Engineer: The target is a DUF4177 domain-containing protein from Bacillota.

Target sequence: MKKYEYVRVSITGLSGRYGYSDGRGVMSPREVIDSYAAKGYSYKGMLPVGLRGSHGAVAEYDLVFETEV

Starting minibinder: GLGLTVEEALKRLKDIGFYLVDNRIKDVSPYARRLNDLAILVLRRSDDLIAKLFALDVFDVFPEIASDEGRRVAARARQ

This is the structural model for those sequences.
Amino acid sequence: MKKYEYVRVSITGLSGRYGYSDGRGVMSPREVIDSYAAKGYSYKGMLPVGLRGSHGAVAEYDLVFETEV
Amino acid sequence: GLGLTVEEALKRLKDIGFYLVDNRIKDVSPYARRLNDLAILVLRRSDDLIAKLFALDVFDVFPEIASDEGRRVAARARQ
């Protein structure tokens, strides 16, 4: 049986970088992916979840992780 | 601006900032005080590290907008 987890990342600047915060620090998407891999999750892709501005730029997306339970 | 929540200030900061970048605006001086004041508000009042990083990046991309207070607040936030 497959279990999915989602991590919301948000844009951190005008240069288009994204980050995740747990309230103590900020992780890049790559750092999140590596952290979840260490816990036995496979990264499966991303879901655009928030658009910003009048130009449709993606302000937030969910990183999708899968594990077997 | 006066009476803005942190969430409203961040939204305006993003809207103005992305407008300038996306449209390659060369003269940002008409927006400088607004951007500076919004970024300061976010840096002082937000508990959200992502929001603070965004406000700092606005000063990095547009260093010319910073007042003396803006430079001091940004330097303190970078510690």

Analyst: Every structure and outcome here is computed, so the labels reflect predicted interfaces, not measured affinities.

Engineer: The first trial is K11D+L49Y+V61R on the starting design. How does it fare?

Analyst: Predicted binding is about the same, so the start remains the template. In binder helix 1, K11 has no steady contact, whereas D11 forms a salt bridge with target R52. In helix 3, Y49 trades target G25 for S21 while keeping V26, and R61 rests on target L14 as valine does. Binder L53 loses its packing, which may offset the new bridge.

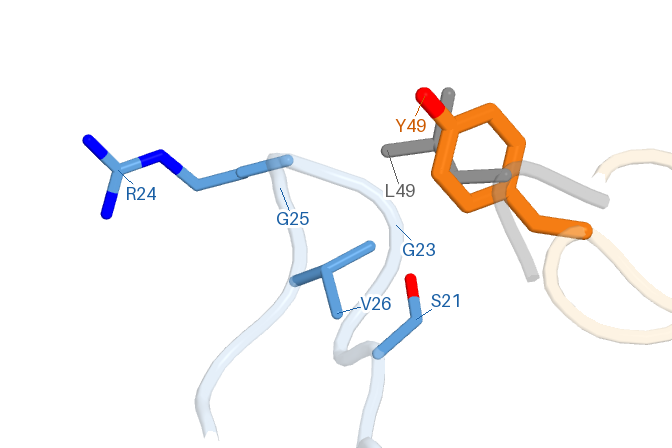
L49Y beside target S21, G25 and V26, with the old side chain gray, the new one orange and the target blue. These views use one predicted model apiece and draw its polar contacts as dashes; the text follows the consensus of the predictions, so the two can differ.

Engineer: What about L49K+K52I+V61E, all in helix 3?

Analyst: It ranks roughly level with the template and is not kept. K49 still lies against target V26 and adds a hydrogen bond to the R24 backbone. Binder position 52 has no steady contact as lysine or isoleucine, and E61 still meets target L14. Positions 49 and 61 appear to tolerate charge.

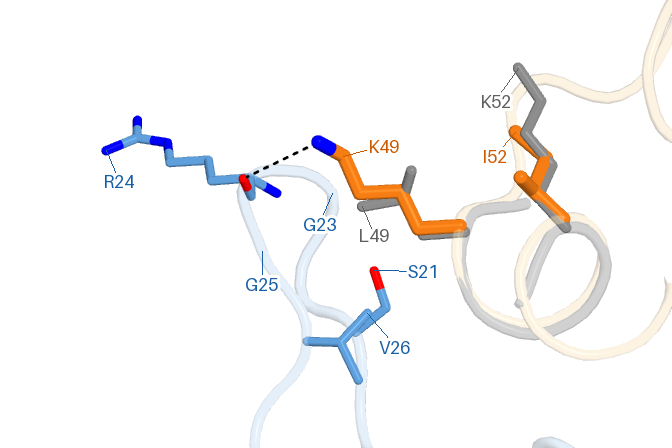
L49K+K52I near target R24, G25 and V26.

Engineer: And F18A+L49F+F54L?

Analyst: Predicted binding is far weaker, with no reliable placement on the target. In the template, F18 of helix 1 and F54 of helix 3 both cover target L14, an exposed hydrophobic loop residue. Removing both rings plausibly dismantles its pocket, though L49F, beside target V26, may contribute.

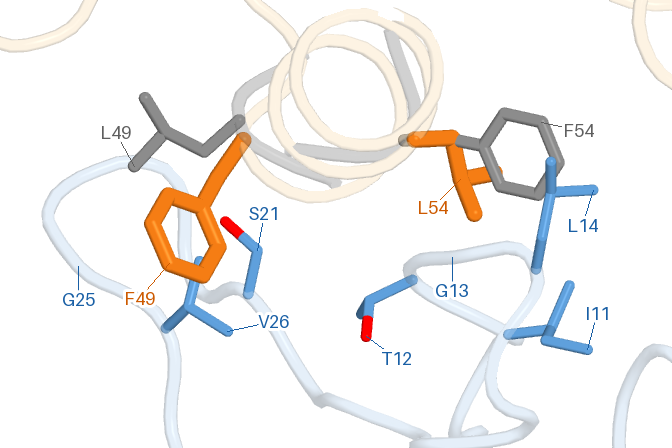
F54L+L49F laid onto the template's pose, near target T12, L14 and V26.

Engineer: How does F18T+L49V+L53Q do?

Analyst: It is a much poorer predicted binder, and its position on the target is uncertain. Threonine replaces the ring that covers target I11 and L14, while the leucines against target V26 become smaller or polar. Lost hydrophobic packing is a likely cause, but no edit is isolated.

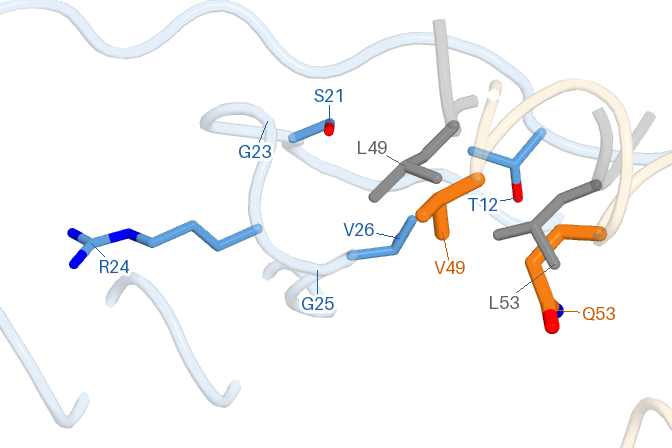
L49V+L53Q near target T12, G25 and V26.

Engineer: What happens with K11D+K14Y+A51Y?

Analyst: Predicted binding is stronger, and this becomes the template. Binder K14 puts a positive charge near target R52; Y14 removes it and packs against target I11, R52 and A59. D11 pairs with R52 and hydrogen-bonds to the target's G53 backbone. Y51, in helix 3, bonds to R52 where alanine has no steady contact, and binder E7 gains a salt bridge there too. Surrounding this arginine with acids and aromatics probably explains the gain, though the edits share the credit.

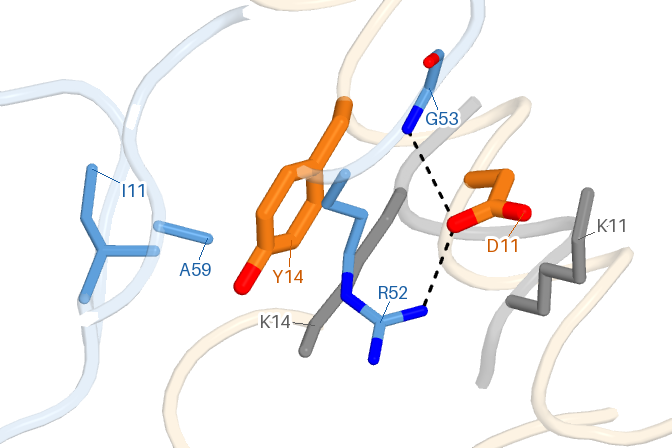
K14Y+K11D with target I11, R52, G53 and A59.

Engineer: What does L10W+F18L+F54N do to this template?

Analyst: It ranks far lower. W10, in helix 1, adds target I11 to its contact with R52, but L18 loses I11. N54 hydrogen-bonds to the backbone of target I11 and G13, yet gives up phenylalanine's packing on L14. New polar bonds apparently cannot replace the aromatic cover of this loop.

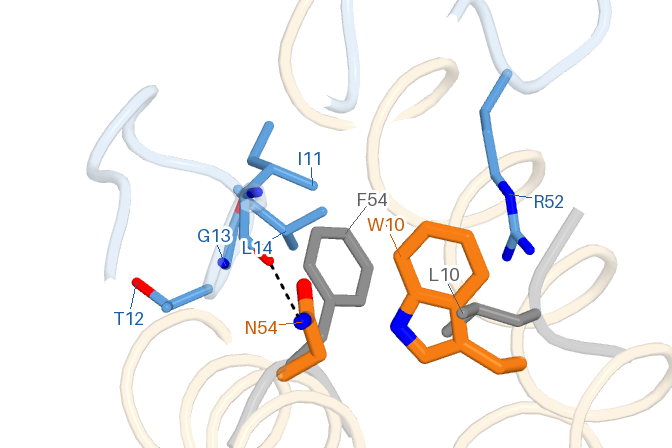
F54N+L10W with target I11, T12, G13, L14 and R52.

Engineer: And D11Q+Y14F+L49V?

Analyst: That is predicted to bind worse. Q11 still hydrogen-bonds to target R52, but a neutral amide cannot form a salt bridge, and the bond to target G53 goes. F14 keeps tyrosine's packing partners, while V49 retains only target V26. Binder D15 also loses a bond to target S54. A looser hold around R52 is one plausible reason.

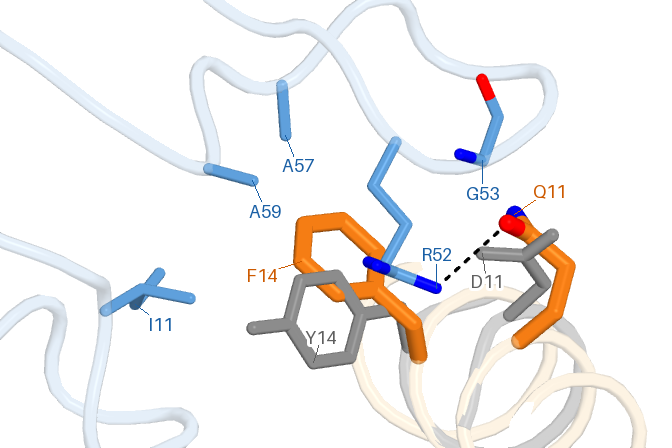
Y14F+D11Q with target I11, R52, G53 and A59.

Engineer: What comes of D15R+V61A+F62R?

Analyst: Together they are expected to hurt badly, leaving no dependable model of the complex. In the template, D15 of helix 1 hydrogen-bonds to target S54, including its backbone. Arginine is much longer and brings positive charge toward the R52 region. V61 and F62, where helix 3 runs into a loop, both touch target L14, so changes there could also matter.

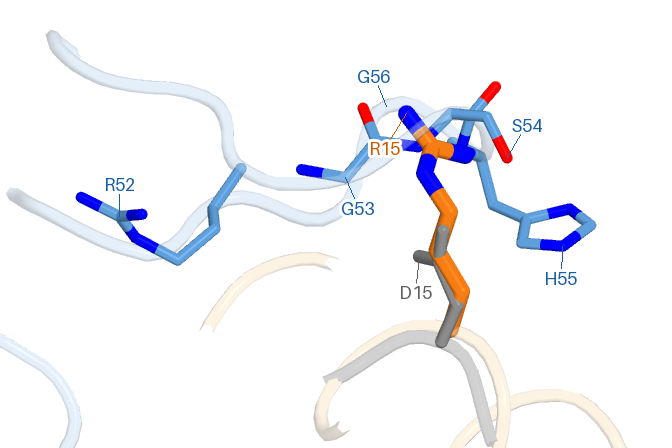
D15R laid onto the template's pose, near target R52, G53, S54 and H55.

Engineer: How about L10M+F54I+D57T?

Analyst: This ranks far below the template, and no binding mode emerges clearly. Binder F54 lies along target I11 to L14, and D57, a helical turn away, hydrogen-bonds to the target's L14 backbone. The shorter, branched replacements may fit that loop poorly. The effect of L10M, beside target R52, cannot be separated.

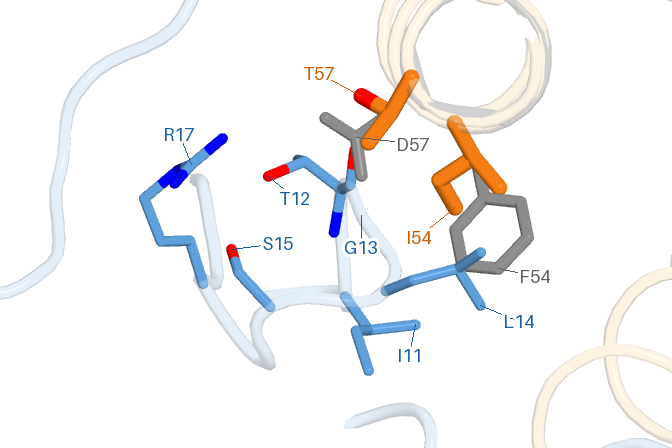
F54I+D57T laid onto the template's pose, near target T12, G13 and L14.

Engineer: What about L49E+Y51Q+V61Y?

Analyst: Predicted binding is essentially unchanged, so the template stays. E49 hydrogen-bonds to target S21 and still touches G25 and V26, while Y61 takes over valine's contact with target L14. Q51 loses the bond to target R52, so that bond is either dispensable here or compensated for.

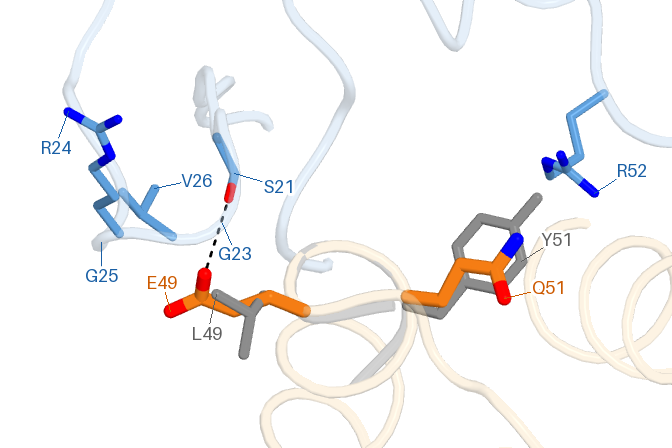
L49E+Y51Q with target S21, G25, V26 and R52.

Engineer: And L49Y+I50T+L53A, clustered in helix 3?

Analyst: This is a better predicted binder and the new template. Y49 leaves target V26 and gains a backbone hydrogen bond with S21. T50 keeps most of isoleucine's partners, trading target S10 for Y20, and A53 touches only target T12. Smaller side chains may let the helix settle against this glycine- and serine-rich loop. L49Y also appears in the first trial without a net gain, so context seems to matter.

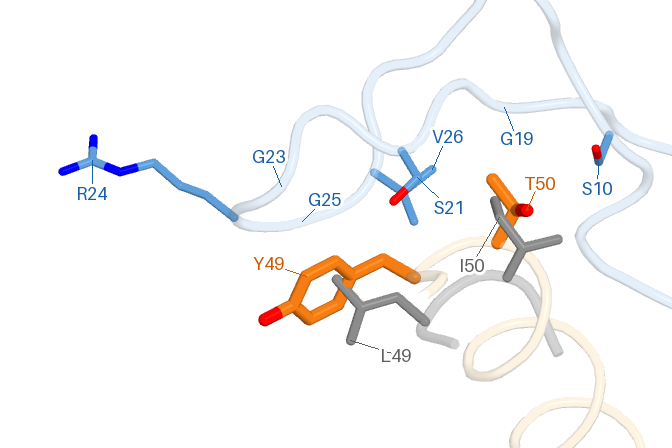
I50T+L49Y with target S10, G19, S21, G23 and V26.

Engineer: What does L2P+V61R+F62L give?

Analyst: It ranks higher, and all three edits carry forward. The local contacts hardly explain why: position 2, in the opening loop, has no steady contact either way, and R61 and L62 touch target L14 like their predecessors. Elsewhere, binder E7 gains a backbone hydrogen bond with target R52, Y14 reaches target V58, and Y49 loses its bond to target S21. That suggests a shift in the whole binder's seating.

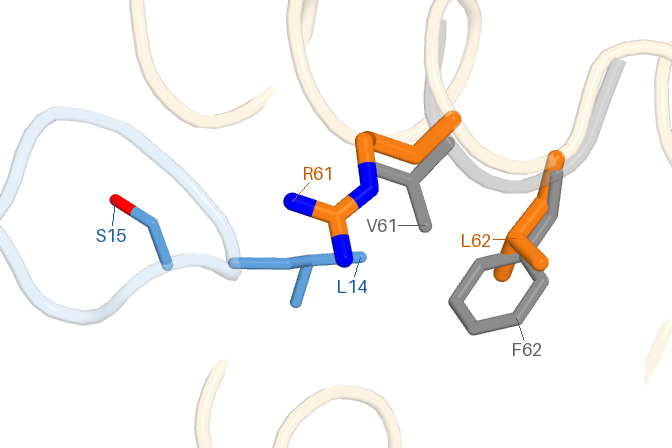
V61R+F62L near target L14 and S15, with the old binder laid onto the new pose.

Engineer: How does Y14R+Y49P+T50I compare?

Analyst: It is predicted to bind far worse. Binder Y14 hydrogen-bonds to target S10 and packs on R52 and V58; R14 instead sets like charge against R52, and binder D11 loses its salt bridge. I50 cannot make threonine's bond to the target's S21 backbone, and P49 drops target D22. Repulsion is a likely contributor, alongside the helix 3 changes.

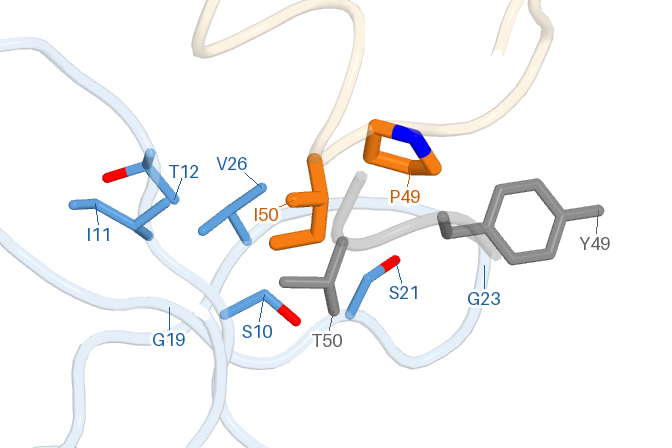
T50I+Y49P with target S10, G19, S21, G23 and V26.

Engineer: What about R44K+T50I+Y51H?

Analyst: Predicted binding is much weaker. Position 44, in helix 2, has no steady target contact before or after. I50 packs on the target loop but lacks the bond to S21. In this template Y51 hydrogen-bonds to target R52 and E60, both on strands, whereas the shorter H51 only grazes R52. These neighboring polar losses probably matter, though either could dominate.

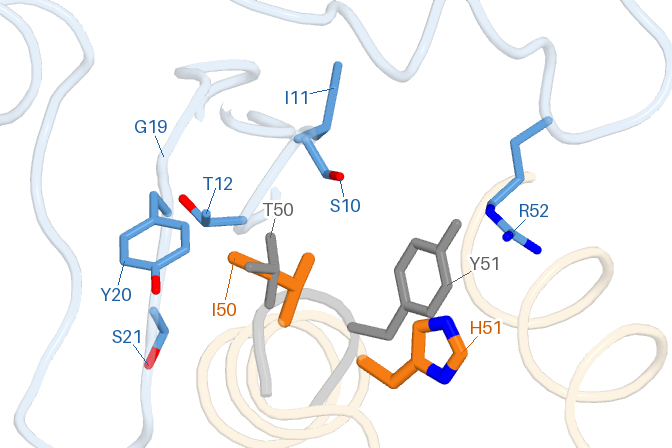
T50I+Y51H with target S10, T12, Y20, S21 and R52.

Engineer: And D11K+T50I+Y51H?

Analyst: That also ranks far lower. K11 gives up the salt bridge to target R52 and the bond to G53. I50 again packs without bonding to target S21, and H51 has no steady contact. Since the same pair accompanies a large drop with D11 intact, the charge reversal cannot take all the blame.

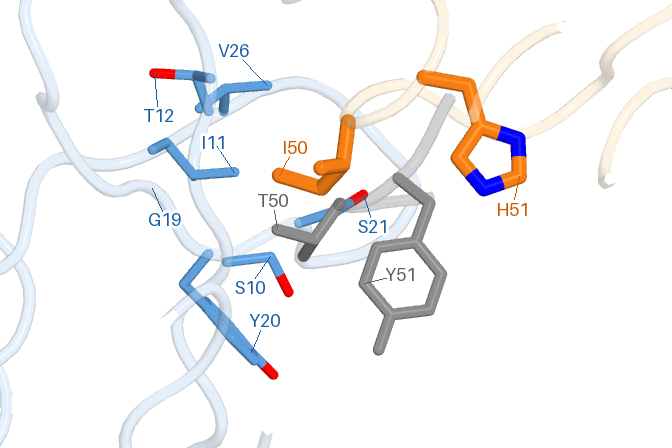
T50I+Y51H with target T12, G19, Y20, S21 and V26.

Engineer: What happens with L10F+D15E+F18Y in helix 1?

Analyst: It is a far poorer predicted binder. F10 packs more fully on target R52, and Y18 hydrogen-bonds to the backbone of target G13 and G16 but leaves I11. E15 keeps aspartate's charge yet loses its bonds to target S54, suggesting that length matters there. Binder E7 also loses R52, and Y51 its bond to target E60.

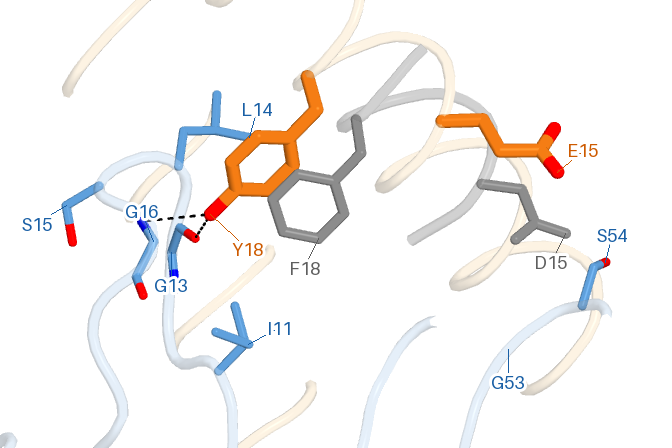
F18Y+D15E with target I11, G13, L14, G16 and S54.

Engineer: How does E7D+D11E+F54A fare?

Analyst: Predicted binding is far weaker, with no trustworthy docking arrangement. The helix 1 edits preserve charge but alter the reach of the acids facing target R52. Alanine removes the ring spanning target I11 to L14. That fits the other losses involving F54, although it is never changed alone.

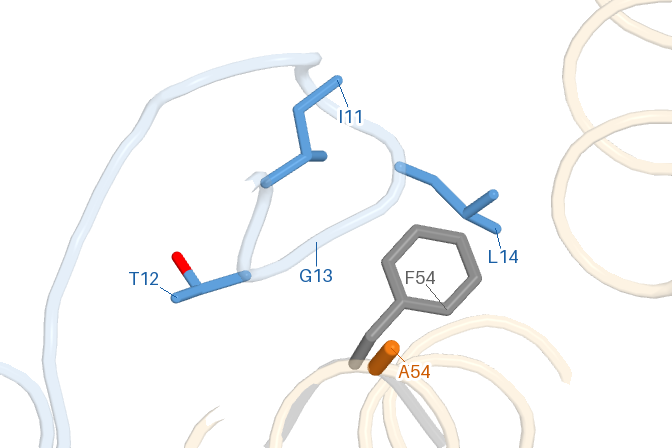
F54A laid onto the template's pose, near target I11, T12, G13 and L14.

Engineer: Which design is best overall?

Analyst: The template made with L2P+V61R+F62L, which also carries K11D+K14Y+A51Y and L49Y+I50T+L53A. It ranks far above the start, with a confidently predicted interface.

Its sequence: GPGLTVEEALDRLYDIGFYLVDNRIKDVSPYARRLNDLAILVLRRSDDYTYKAFALDVFDRLPEIASDEGRRVAARARQ

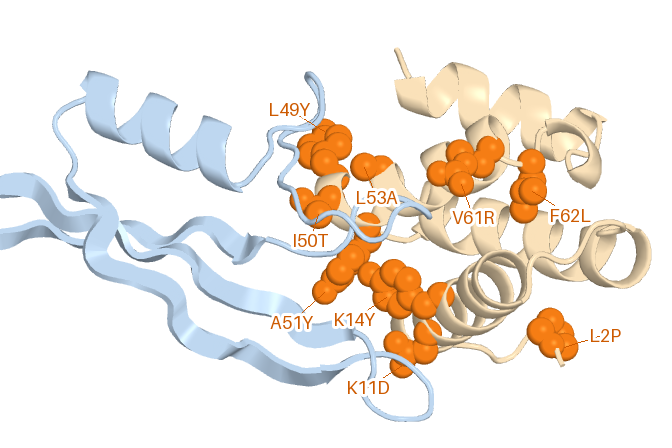
The whole final complex, with the target pale blue, the binder pale orange and side chains that differ from the start as orange spheres.

Engineer: What does this target want from a binder?

Analyst: The predictions favor a hydrophobic pocket for target L14, built from binder F18 and F54 with V21, V58 and L62, plus D57 to bond to the loop's backbone. Around target R52 they favor acids and aromatics: E7, D11, Y14 and Y51, with a short D15 reaching target S54. Against the target's S21 loop, they favor a small polar T50 alongside A53. Binder positions 49 and 61 accept varied side chains.

They disfavor positive charge at binder positions 11, 14 and 15, replacing F18 or F54, and restoring isoleucine at 50 in the final setting. Because edits always come in groups, these preferences are inferences from recurring patterns.